Interviewer: What is the target, and what is the starting binder?

Designer: The target is the protein component of bacterial ribonuclease P, the enzyme that trims precursor tRNAs.

Target sequence: MAVRVRRLMVRSDFLKVKLGRRASTQSFVVQYLDVEAEDGLAVGFTASTKGVGNAVARNRARRRLKAVFDEVCRLNPDAAGQGKWLVLVAKAPILEIDYKYLVKDMRKALTEAGITC

The binder is a nanobody, numbered sequentially along the chain shown.

Starting binder sequence: QVQLQESGGGLVQAGGSLRLSCAASERTSRLYSMGWFRQGPGKEREFAAAIDRIDDSTYYADSVKGRFTISRDNDKNTVYLQMNSLKPDDTAVYYCAASGRVLKRGIRDEEKYDYWGQGTQVTVSS

Predicted starting complex, target first:
């Protein structure tokens, strides 16, 4: 049975990942924490008013992050077995950056975080 | 490589107290889980206590709960084990152990810990 990439849903887990390590790009940050392999790969998406703007902008930012993470990593069958928790934090440029550069940046940042996709 | 150095072991009378320390080298990446295992004479090594260094959650074996307290130094990779109300059955070599991963379900499982100290002897005389 294939292990799926999970969504981080609990606020305390987001706060715990924030205390871990990070890899930055021009349009987002990957916060990451090494966990037991049995806990698998889990991902959360955040955007703040200060960093991104109003609710419409924050929703767009999260959707763009999720879409590119799904393409680069979540949908690959071998990704889910890694013991990593991730929080992807949007920066304002994510609202306008061309999707092809967002894909390139995502691959680079996940590689820096030690995640195989 | 992480190096772990235990200190604070020794001989103590039953009912007494002892404080163990474990210092980790600063040359490696973060250690998110640290703890203590012990091996008594003729026994298998067993879990004693551990701490999650991200959120300070603590875990204890039933045999030491209420008597032992694990803690850490805010500014150093050092954990402490305060051992109170010591009994002869607490006589053991105490090993510090650490993992670069946050351990939840595996926090009590010695096979989840990647780094180990050499051990320090605690002897409780009756």
């Amino acid at each position: 049975m294939a292990v799926r990439v999970r969504r981080l849903m609990v606020r305390s887990d987001f706060l715990k990942v924030k205390l871990g390590r990070r890899a930055s790009t021009q349009s987002f940050v990957v916060q990451y924490l090494d966990v037991e392999a049995e806990d698998g790969l889990a991902v959360g998406f955040t955007a703040s008013t200060k960093g991104v703007g109003n609710a419409v902008a924050r929703n767009r930012a999260r959707r763009r992050l999720k879409a590119v993470f799904d393409e680069v990593c979540r949908l690959n069958p071998d990704a889910a077995g890694q013991g990593k928790w991730l929080v992807l934090v949007a920066k304002a440029p994510i609202l306008e950056i061309d999707y092809k550069y967002l894909v390139k940046d995502m691959r680079k940042a996940l590689t820096e975080a030690g995640i195989t996709c | 490589q992480v190096q772990l150095q235990e200190s604070g072991g020794g001989l103590v009378q039953a009912g007494g107290s002892l404080r163990l320390s474990c210092a980790a080298s600063e040359r490696t990446s973060r250690l998110y889980s640290m703890g203590w295992f012990r091996q008594g004479p003729g026994k298998e090594r067993e879990f004693a206590a551990a701490i999650d260094r991200i959120d300070d959650s603590t875990y204890y074996a039933d045999s030491v709960k209420g008597r032992f307290t694990i803690s850490r130094d805010n500014d150093k990779n050092t954990v402490y084990l305060q051992m109170n109300s010591l009994k002869p059955d607490d006589t053991a070599v105490y090993y510090c152990a650490a993992s670069g991963r946050v351990l939840k379900r595996g926090i009590r499982d010695e096979e989840k810990y990647d780094y180990w100290g050499q051990g320090t002897q605690v002897t409780v005389s009756s």

Interviewer: How does it sit?

Designer: Its three CDR loops cover a patch with two characters. One part is basic and greasy, with the target's Lys16, Leu19 and Leu33; the other is acidic, with its Asp34, Glu36, Glu38 and Asp39. In CDR1, the binder's Tyr32 rests on Leu33. In CDR2, Asp52 and Asp55 form salt bridges with Lys16, and Ile54 covers Lys16 and Leu19. CDR3 runs along residues 34 to 39: Val102 shares a backbone hydrogen bond with Asp34, Arg105 pairs with Asp39, and Lys112 pairs with Glu38. Lys104 sits uncomfortably near Lys16, both being positive. All of this, structures and binding outcomes alike, comes from computer models; nothing here has been measured.

Interviewer: Take p.Arg30Tyr in CDR1. Does it improve binding, or is it a liability?

Designer: Neither; it is predicted to be neutral, so the template stays as it is. Arg30 only grazes the target's Leu19, Gly20 and Arg21, while Tyr30 lies against Arg21. Removing a positive charge near Arg21 is reasonable chemistry, but this edge of the interface probably contributes little either way.

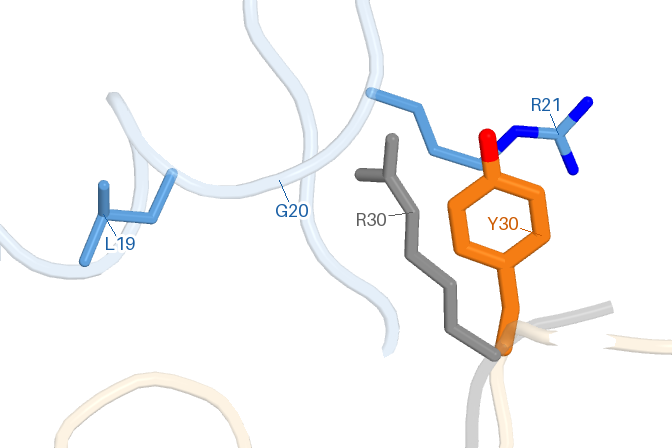
p.Arg30Tyr near the target's Leu19, Gly20 and Arg21, with the old side chain in gray, the new one in orange and target residues in blue. Dashes in these pictures mark polar contacts in a single prediction; some don't hold up in repeat predictions, and the text doesn't count them.

Interviewer: Next, p.Asp52Gln in CDR2. Tighter, looser, or the same?

Designer: Tighter, by prediction, and Gln52 enters the template. The contacts don't explain it: Asp52 has a salt bridge with the target's Lys16, and Gln52 has no lasting contact in its place. Asp55 still pairs with Lys16, so that lysine keeps an acidic partner.

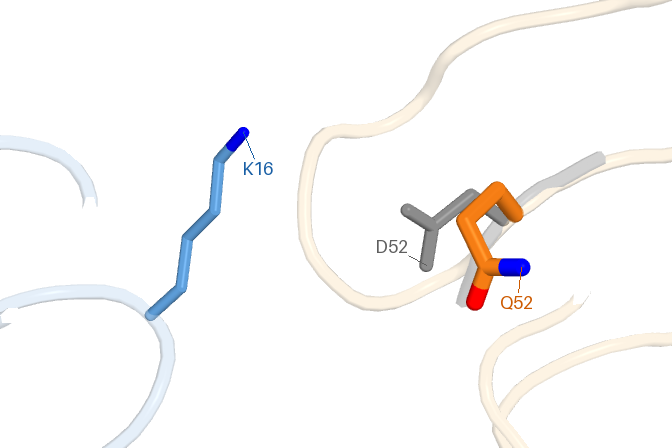
p.Asp52Gln beside the target's Lys16.

Interviewer: Now a quadruple mutant: p.Tyr32Phe, p.Arg101Gln, p.Lys104Glu and p.Lys112Glu. Favourable or unfavourable?

Designer: Unfavourable, and by a large margin in the predictions; the template is kept. In it, Tyr32 covers Leu33, Arg101 lies over Asp34 and Val35, and Lys112 pairs with Glu36 and Glu38. The mutant has no reliably modelled placement, so its new contacts can't be read. A likely factor is charge: two lysines become glutamates facing an acidic stretch. The four mutations can't be separated, though.

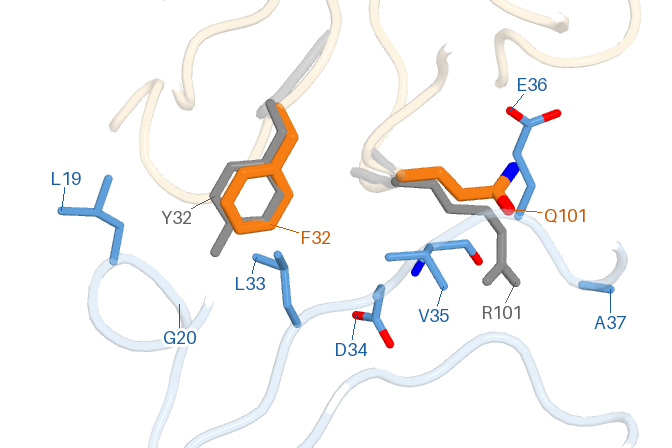
p.Tyr32Phe and p.Arg101Gln laid onto the earlier design's pose, with the target's Leu19, Gly20, Leu33, Asp34, Val35, Glu36 and Ala37.

Interviewer: Does combining p.Ile54Phe, p.Gly100Arg, p.Lys104Asp and p.Arg105Tyr weaken binding?

Designer: Yes, the model expects it to, severely, and the template doesn't change. There, Ile54 nestles against Lys16, Leu19 and Leu33, Gly100 just brushes Asp34, and Arg105 forms a salt bridge with Asp39. Again the mutant's pose is too uncertain to interpret. Losing positive charge at 104 and 105 opposite acidic residues may contribute, but no single mutation can be blamed.

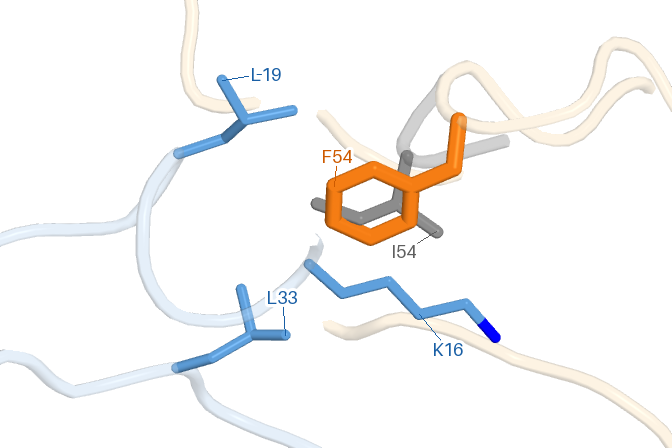
p.Ile54Phe near the target's Lys16, Leu19 and Leu33.

Interviewer: Were the binder to carry p.Val102Leu and p.Lys104Phe together, how would it fare against the template?

Designer: Likely better, so both mutations are carried forward. Val102 touches Leu33; Leu102 reaches Val35 instead and shares backbone hydrogen bonds with Asp34 and Glu36. Lys104 sits near Lys16, whereas Phe104 spreads over Glu36, Asp39 and Trp85, keeping its backbone hydrogen bond to Glu36. Arg101 also gains a side-chain hydrogen bond to the backbone of Gly83. A plausible reason is that an aromatic ring suits Trp85 better than a lysine does, though the two mutations arrive as a pair.

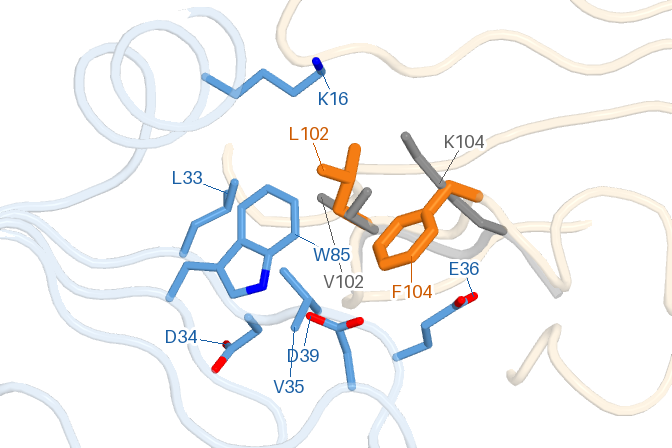
p.Val102Leu and p.Lys104Phe among the target's Lys16, Leu33, Asp34, Val35, Glu36, Asp39 and Trp85.

Interviewer: On that new template, does p.Ile54Val improve binding, or is it a liability?

Designer: Neither; it is computed to be about equal, and Ile54 stays. Ile54 sits on Leu19, and Val54 touches both Lys16 and Leu19. Both side chains are compact and greasy, which probably explains why the swap is tolerated.

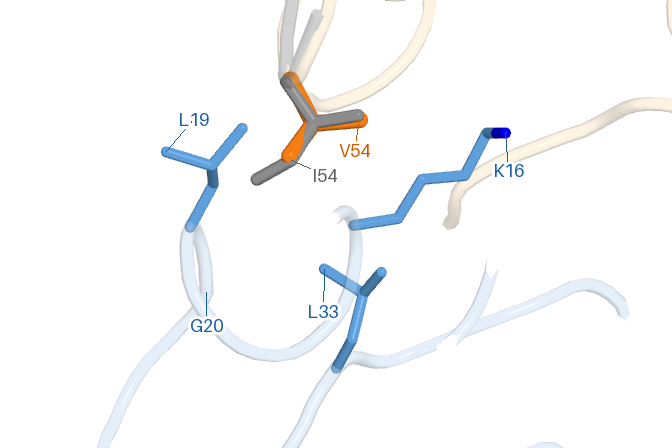
p.Ile54Val near the target's Lys16, Leu19, Gly20 and Leu33.

Interviewer: And p.Arg101Phe, on its own: tighter, looser, or the same?

Designer: Much looser, according to the prediction, so Arg101 remains. Phe101 still covers Asp34 and Val35, as the arginine does. What disappears are the arginine's side-chain hydrogen bonds to the backbones of Val35 and Gly83, which phenylalanine can't form. The salt bridge between Arg105 and Glu36 goes too. Lost polar contacts are the likeliest reason, since the greasy contact survives.

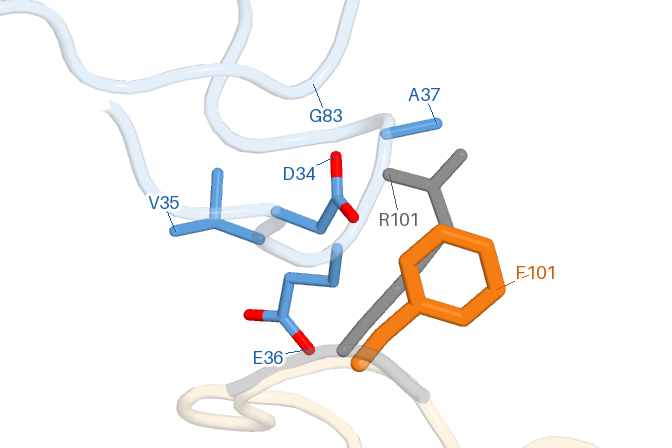
p.Arg101Phe beside the target's Asp34, Val35, Glu36, Ala37 and Gly83.

Interviewer: Consider p.Arg30Ala, p.Tyr32Glu, p.Ile54Lys and p.Phe104Arg together. Favourable or unfavourable?

Designer: Unfavourable, with a large predicted loss; the template stands. It has Ile54 on Leu19 and Phe104 on Glu36, Asp39 and Trp85, and the mutant offers no dependable pose to compare. Lys54 would put a positive charge near Lys16, a plausible problem, but the mutations aren't tested apart.

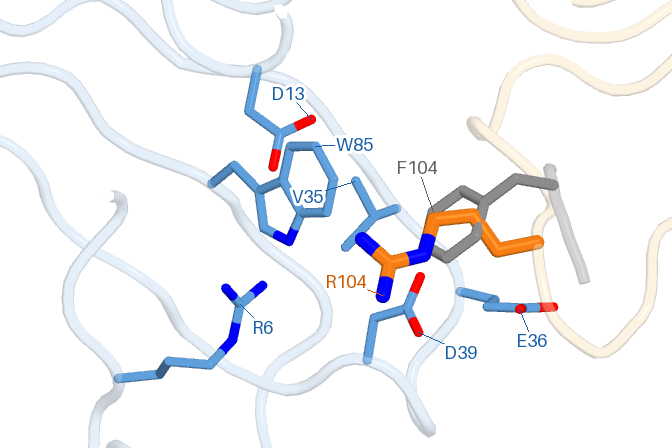
p.Phe104Arg with the target's Arg6, Asp13, Val35, Glu36, Asp39 and Trp85.

Interviewer: Does the set p.Ile54Phe, p.Arg101His, p.Leu102Tyr and p.Gly106Asn weaken binding?

Designer: Yes, strongly, in the predictions, and none of it is kept. Here the contacts are readable. Phe54 still meets Leu19, but His101 lacks the arginine's hydrogen bonds to Val35 and Gly83. Tyr102 moves onto Lys16 and Leu33 and loses its backbone link to Glu36; Phe104 and residue 106 lose theirs as well. Tyr32 gains contacts with Asp34, apparently too little to compensate. The weakened hold on Glu36 probably matters, whichever mutation causes it.

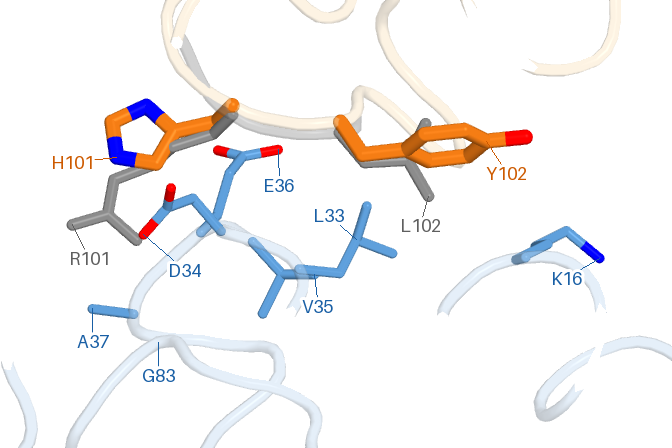
p.Leu102Tyr and p.Arg101His near the target's Lys16, Leu33, Asp34, Val35, Glu36, Ala37 and Gly83.

Interviewer: Suppose the binder carries p.Tyr32Trp, p.Leu103Phe, p.Phe104Leu and p.Lys112Leu. How would it fare?

Designer: Likely worse than the template, which therefore stays. Trp32 keeps the contact with Leu33, and Leu104 still reaches Asp39 and Trp85. Phe103, however, has only slight contact with Glu36, where Leu103 sits snugly, and Leu112 can't replace the lysine's salt bridge with Glu38. Arg101 loses its hydrogen bonds too. Missing polar contacts may explain the drop, without singling out one mutation.

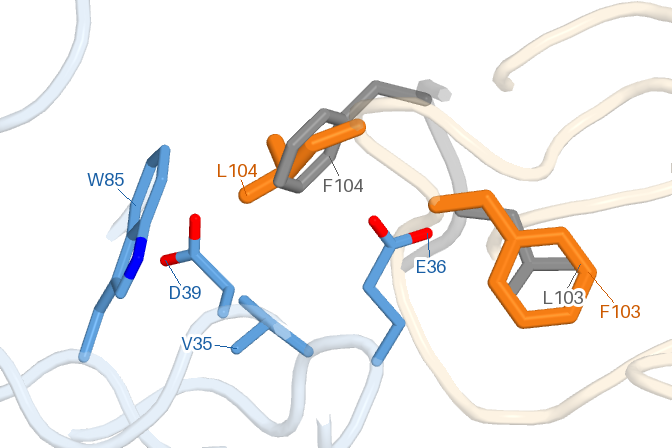
p.Phe104Leu and p.Leu103Phe by the target's Val35, Glu36, Asp39 and Trp85.

Interviewer: Back to a single mutation, p.Ile54Glu. Does it improve binding, or is it a liability?

Designer: It's a liability, and a large one by prediction; Ile54 stays. Glu54 still touches Leu19 but makes no salt bridge with nearby Lys16. Arg101 loses its hydrogen bonds to Val35 and Gly83, and Leu102 shifts from Val35 to Lys16. The likely reason is that a charged group is a poor match for greasy Leu19.

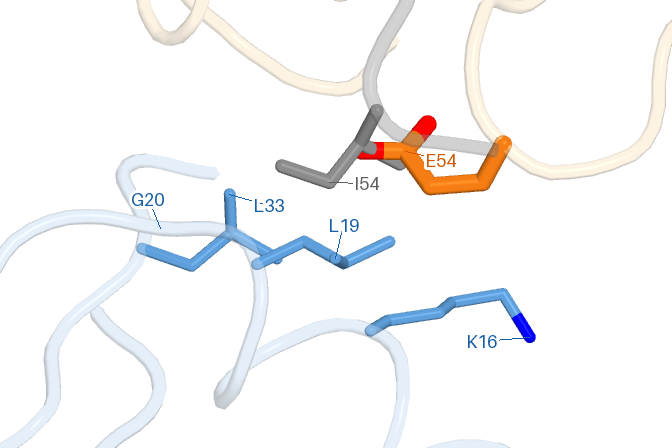
p.Ile54Glu near the target's Lys16, Leu19, Gly20 and Leu33.

Interviewer: Then p.Phe104Trp, p.Arg105Ile, p.Gly106Thr and p.Lys112Tyr, all in CDR3. Tighter, looser, or the same?

Designer: Far looser, the model suggests, leaving the template unchanged. In the template, Arg105 pairs with Glu36 and Asp39, and Lys112 with Glu38. Neither isoleucine nor tyrosine can supply those positive charges, a probable part of the loss. The mutant's own pose is unreliable, so Trp104 and Thr106 can't be judged.

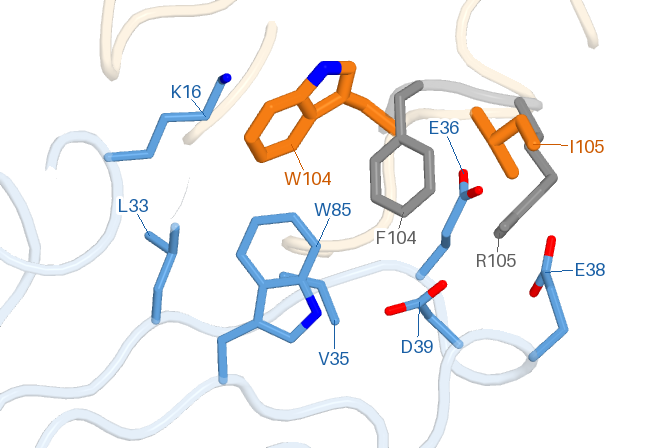
p.Phe104Trp and p.Arg105Ile laid onto the earlier design's pose, with the target's Lys16, Leu33, Val35, Glu36, Glu38, Asp39 and Trp85.

Interviewer: What about p.Asp55Tyr, p.Leu103Ile, p.Arg105Val and p.Gly106Ile: favourable or unfavourable?

Designer: Unfavourable, again with a large predicted penalty, and the template holds. Asp55 pairs with Lys16, and Arg105 with Glu36 and Asp39; tyrosine and valine carry no charge to maintain those pairs. That is a reasonable inference, not proof, because the mutant has no trustworthy pose and four residues change.

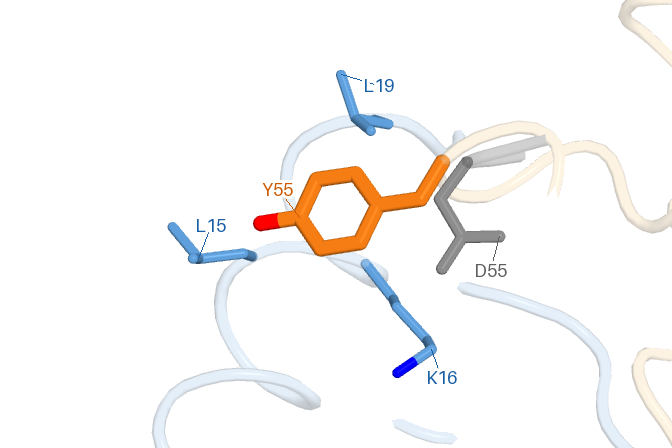
p.Asp55Tyr laid onto the earlier design's pose, with the target's Leu15, Lys16 and Leu19.

Interviewer: Does p.Arg30Gly with p.Tyr32Arg, p.Phe104Gly and p.Lys112Gln weaken binding?

Designer: Yes, it is expected to, by a wide margin, so nothing is carried over. Phe104 covers Glu36, Asp39 and Trp85, and glycine has no side chain to do that. Gln112 also lacks the charge for a salt bridge with Glu38. Either could contribute, but the mutant's placement is unresolved.

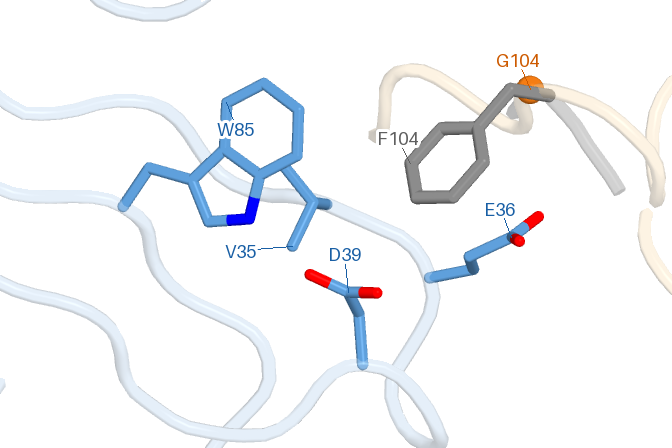
p.Phe104Gly laid onto the earlier design's pose, with the target's Val35, Glu36, Asp39 and Trp85.

Interviewer: Were the binder to carry p.Tyr32Glu, p.Ser33Thr, p.Ile54Val and p.Gly106Arg, how would it compare?

Designer: Likely better than the template, and all four are adopted. Glu32 has little contact with Leu33 and Asp34, less than Tyr32 has with Leu33, and residue 33 has no lasting contact before or after. Val54 touches Lys16, Leu19 and Leu33. Arg106 keeps the backbone hydrogen bond to Glu36 and adds a salt bridge with Glu38. Gln52 and Ser57 now hydrogen-bond to Lys16, although Arg105 loses its salt bridge with Glu36. The added positive charge at 106 is a sensible explanation, but the gain belongs to the group.

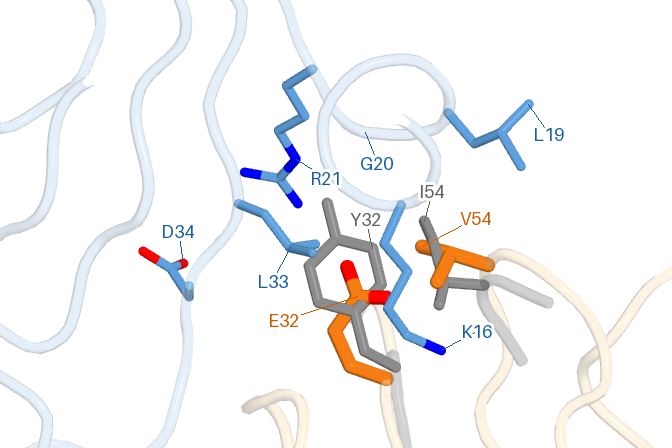
p.Ile54Val and p.Tyr32Glu near the target's Lys16, Leu19, Gly20, Arg21, Leu33 and Asp34.

Interviewer: So which design finishes best?

Designer: That last one, predicted to bind far better than the starting design.

Final binder sequence: QVQLQESGGGLVQAGGSLRLSCAASERTSRLETMGWFRQGPGKEREFAAAIQRVDDSTYYADSVKGRFTISRDNDKNTVYLQMNSLKPDDTAVYYCAASGRLLFRRIRDEEKYDYWGQGTQVTVSS

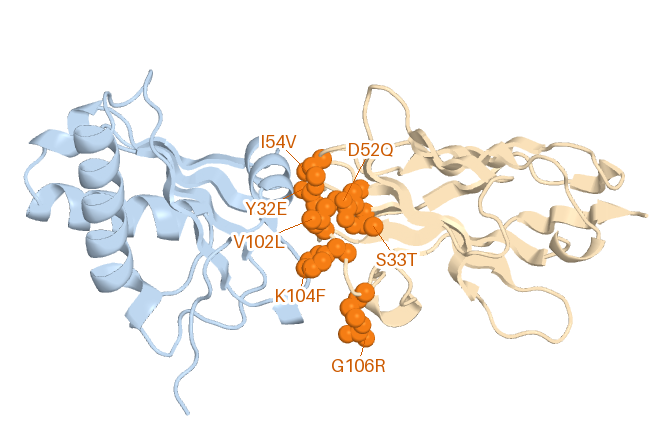
The whole final complex, with the target in pale blue, the binder in pale orange and the side chains that differ from the start as orange spheres.

Interviewer: What does this target want from a binder?

Designer: The predictions favor matching each half of the patch. Near the target's Lys16, Leu19 and Leu33, position 54 wants a compact greasy side chain: isoleucine and valine are equivalent alone, while glutamate alone is very costly. Asp55 is worth keeping for Lys16, though its only replacement comes within a failing group. Gln52 is favored over aspartate, for reasons the contacts leave open.

Along the acidic stretch, Arg101 is the clearest requirement, because phenylalanine alone loses so much despite similar packing. Leu102 and Phe104 are favored as a pair, with Phe104 covering Trp85. Positive charge at 105, 106 and 112 suits Glu36, Glu38 and Asp39, but that evidence comes from combined mutations. Leu103 also looks worth keeping, with the same caution.

Position 30 tolerates tyrosine. Position 32 is unsettled: glutamate appears in both a failing and a successful group. Above all, avoid a charge at 54, avoid giving up Arg101's hydrogen bonds, and be wary of stripping positive charge from CDR3 where it faces the target's acids.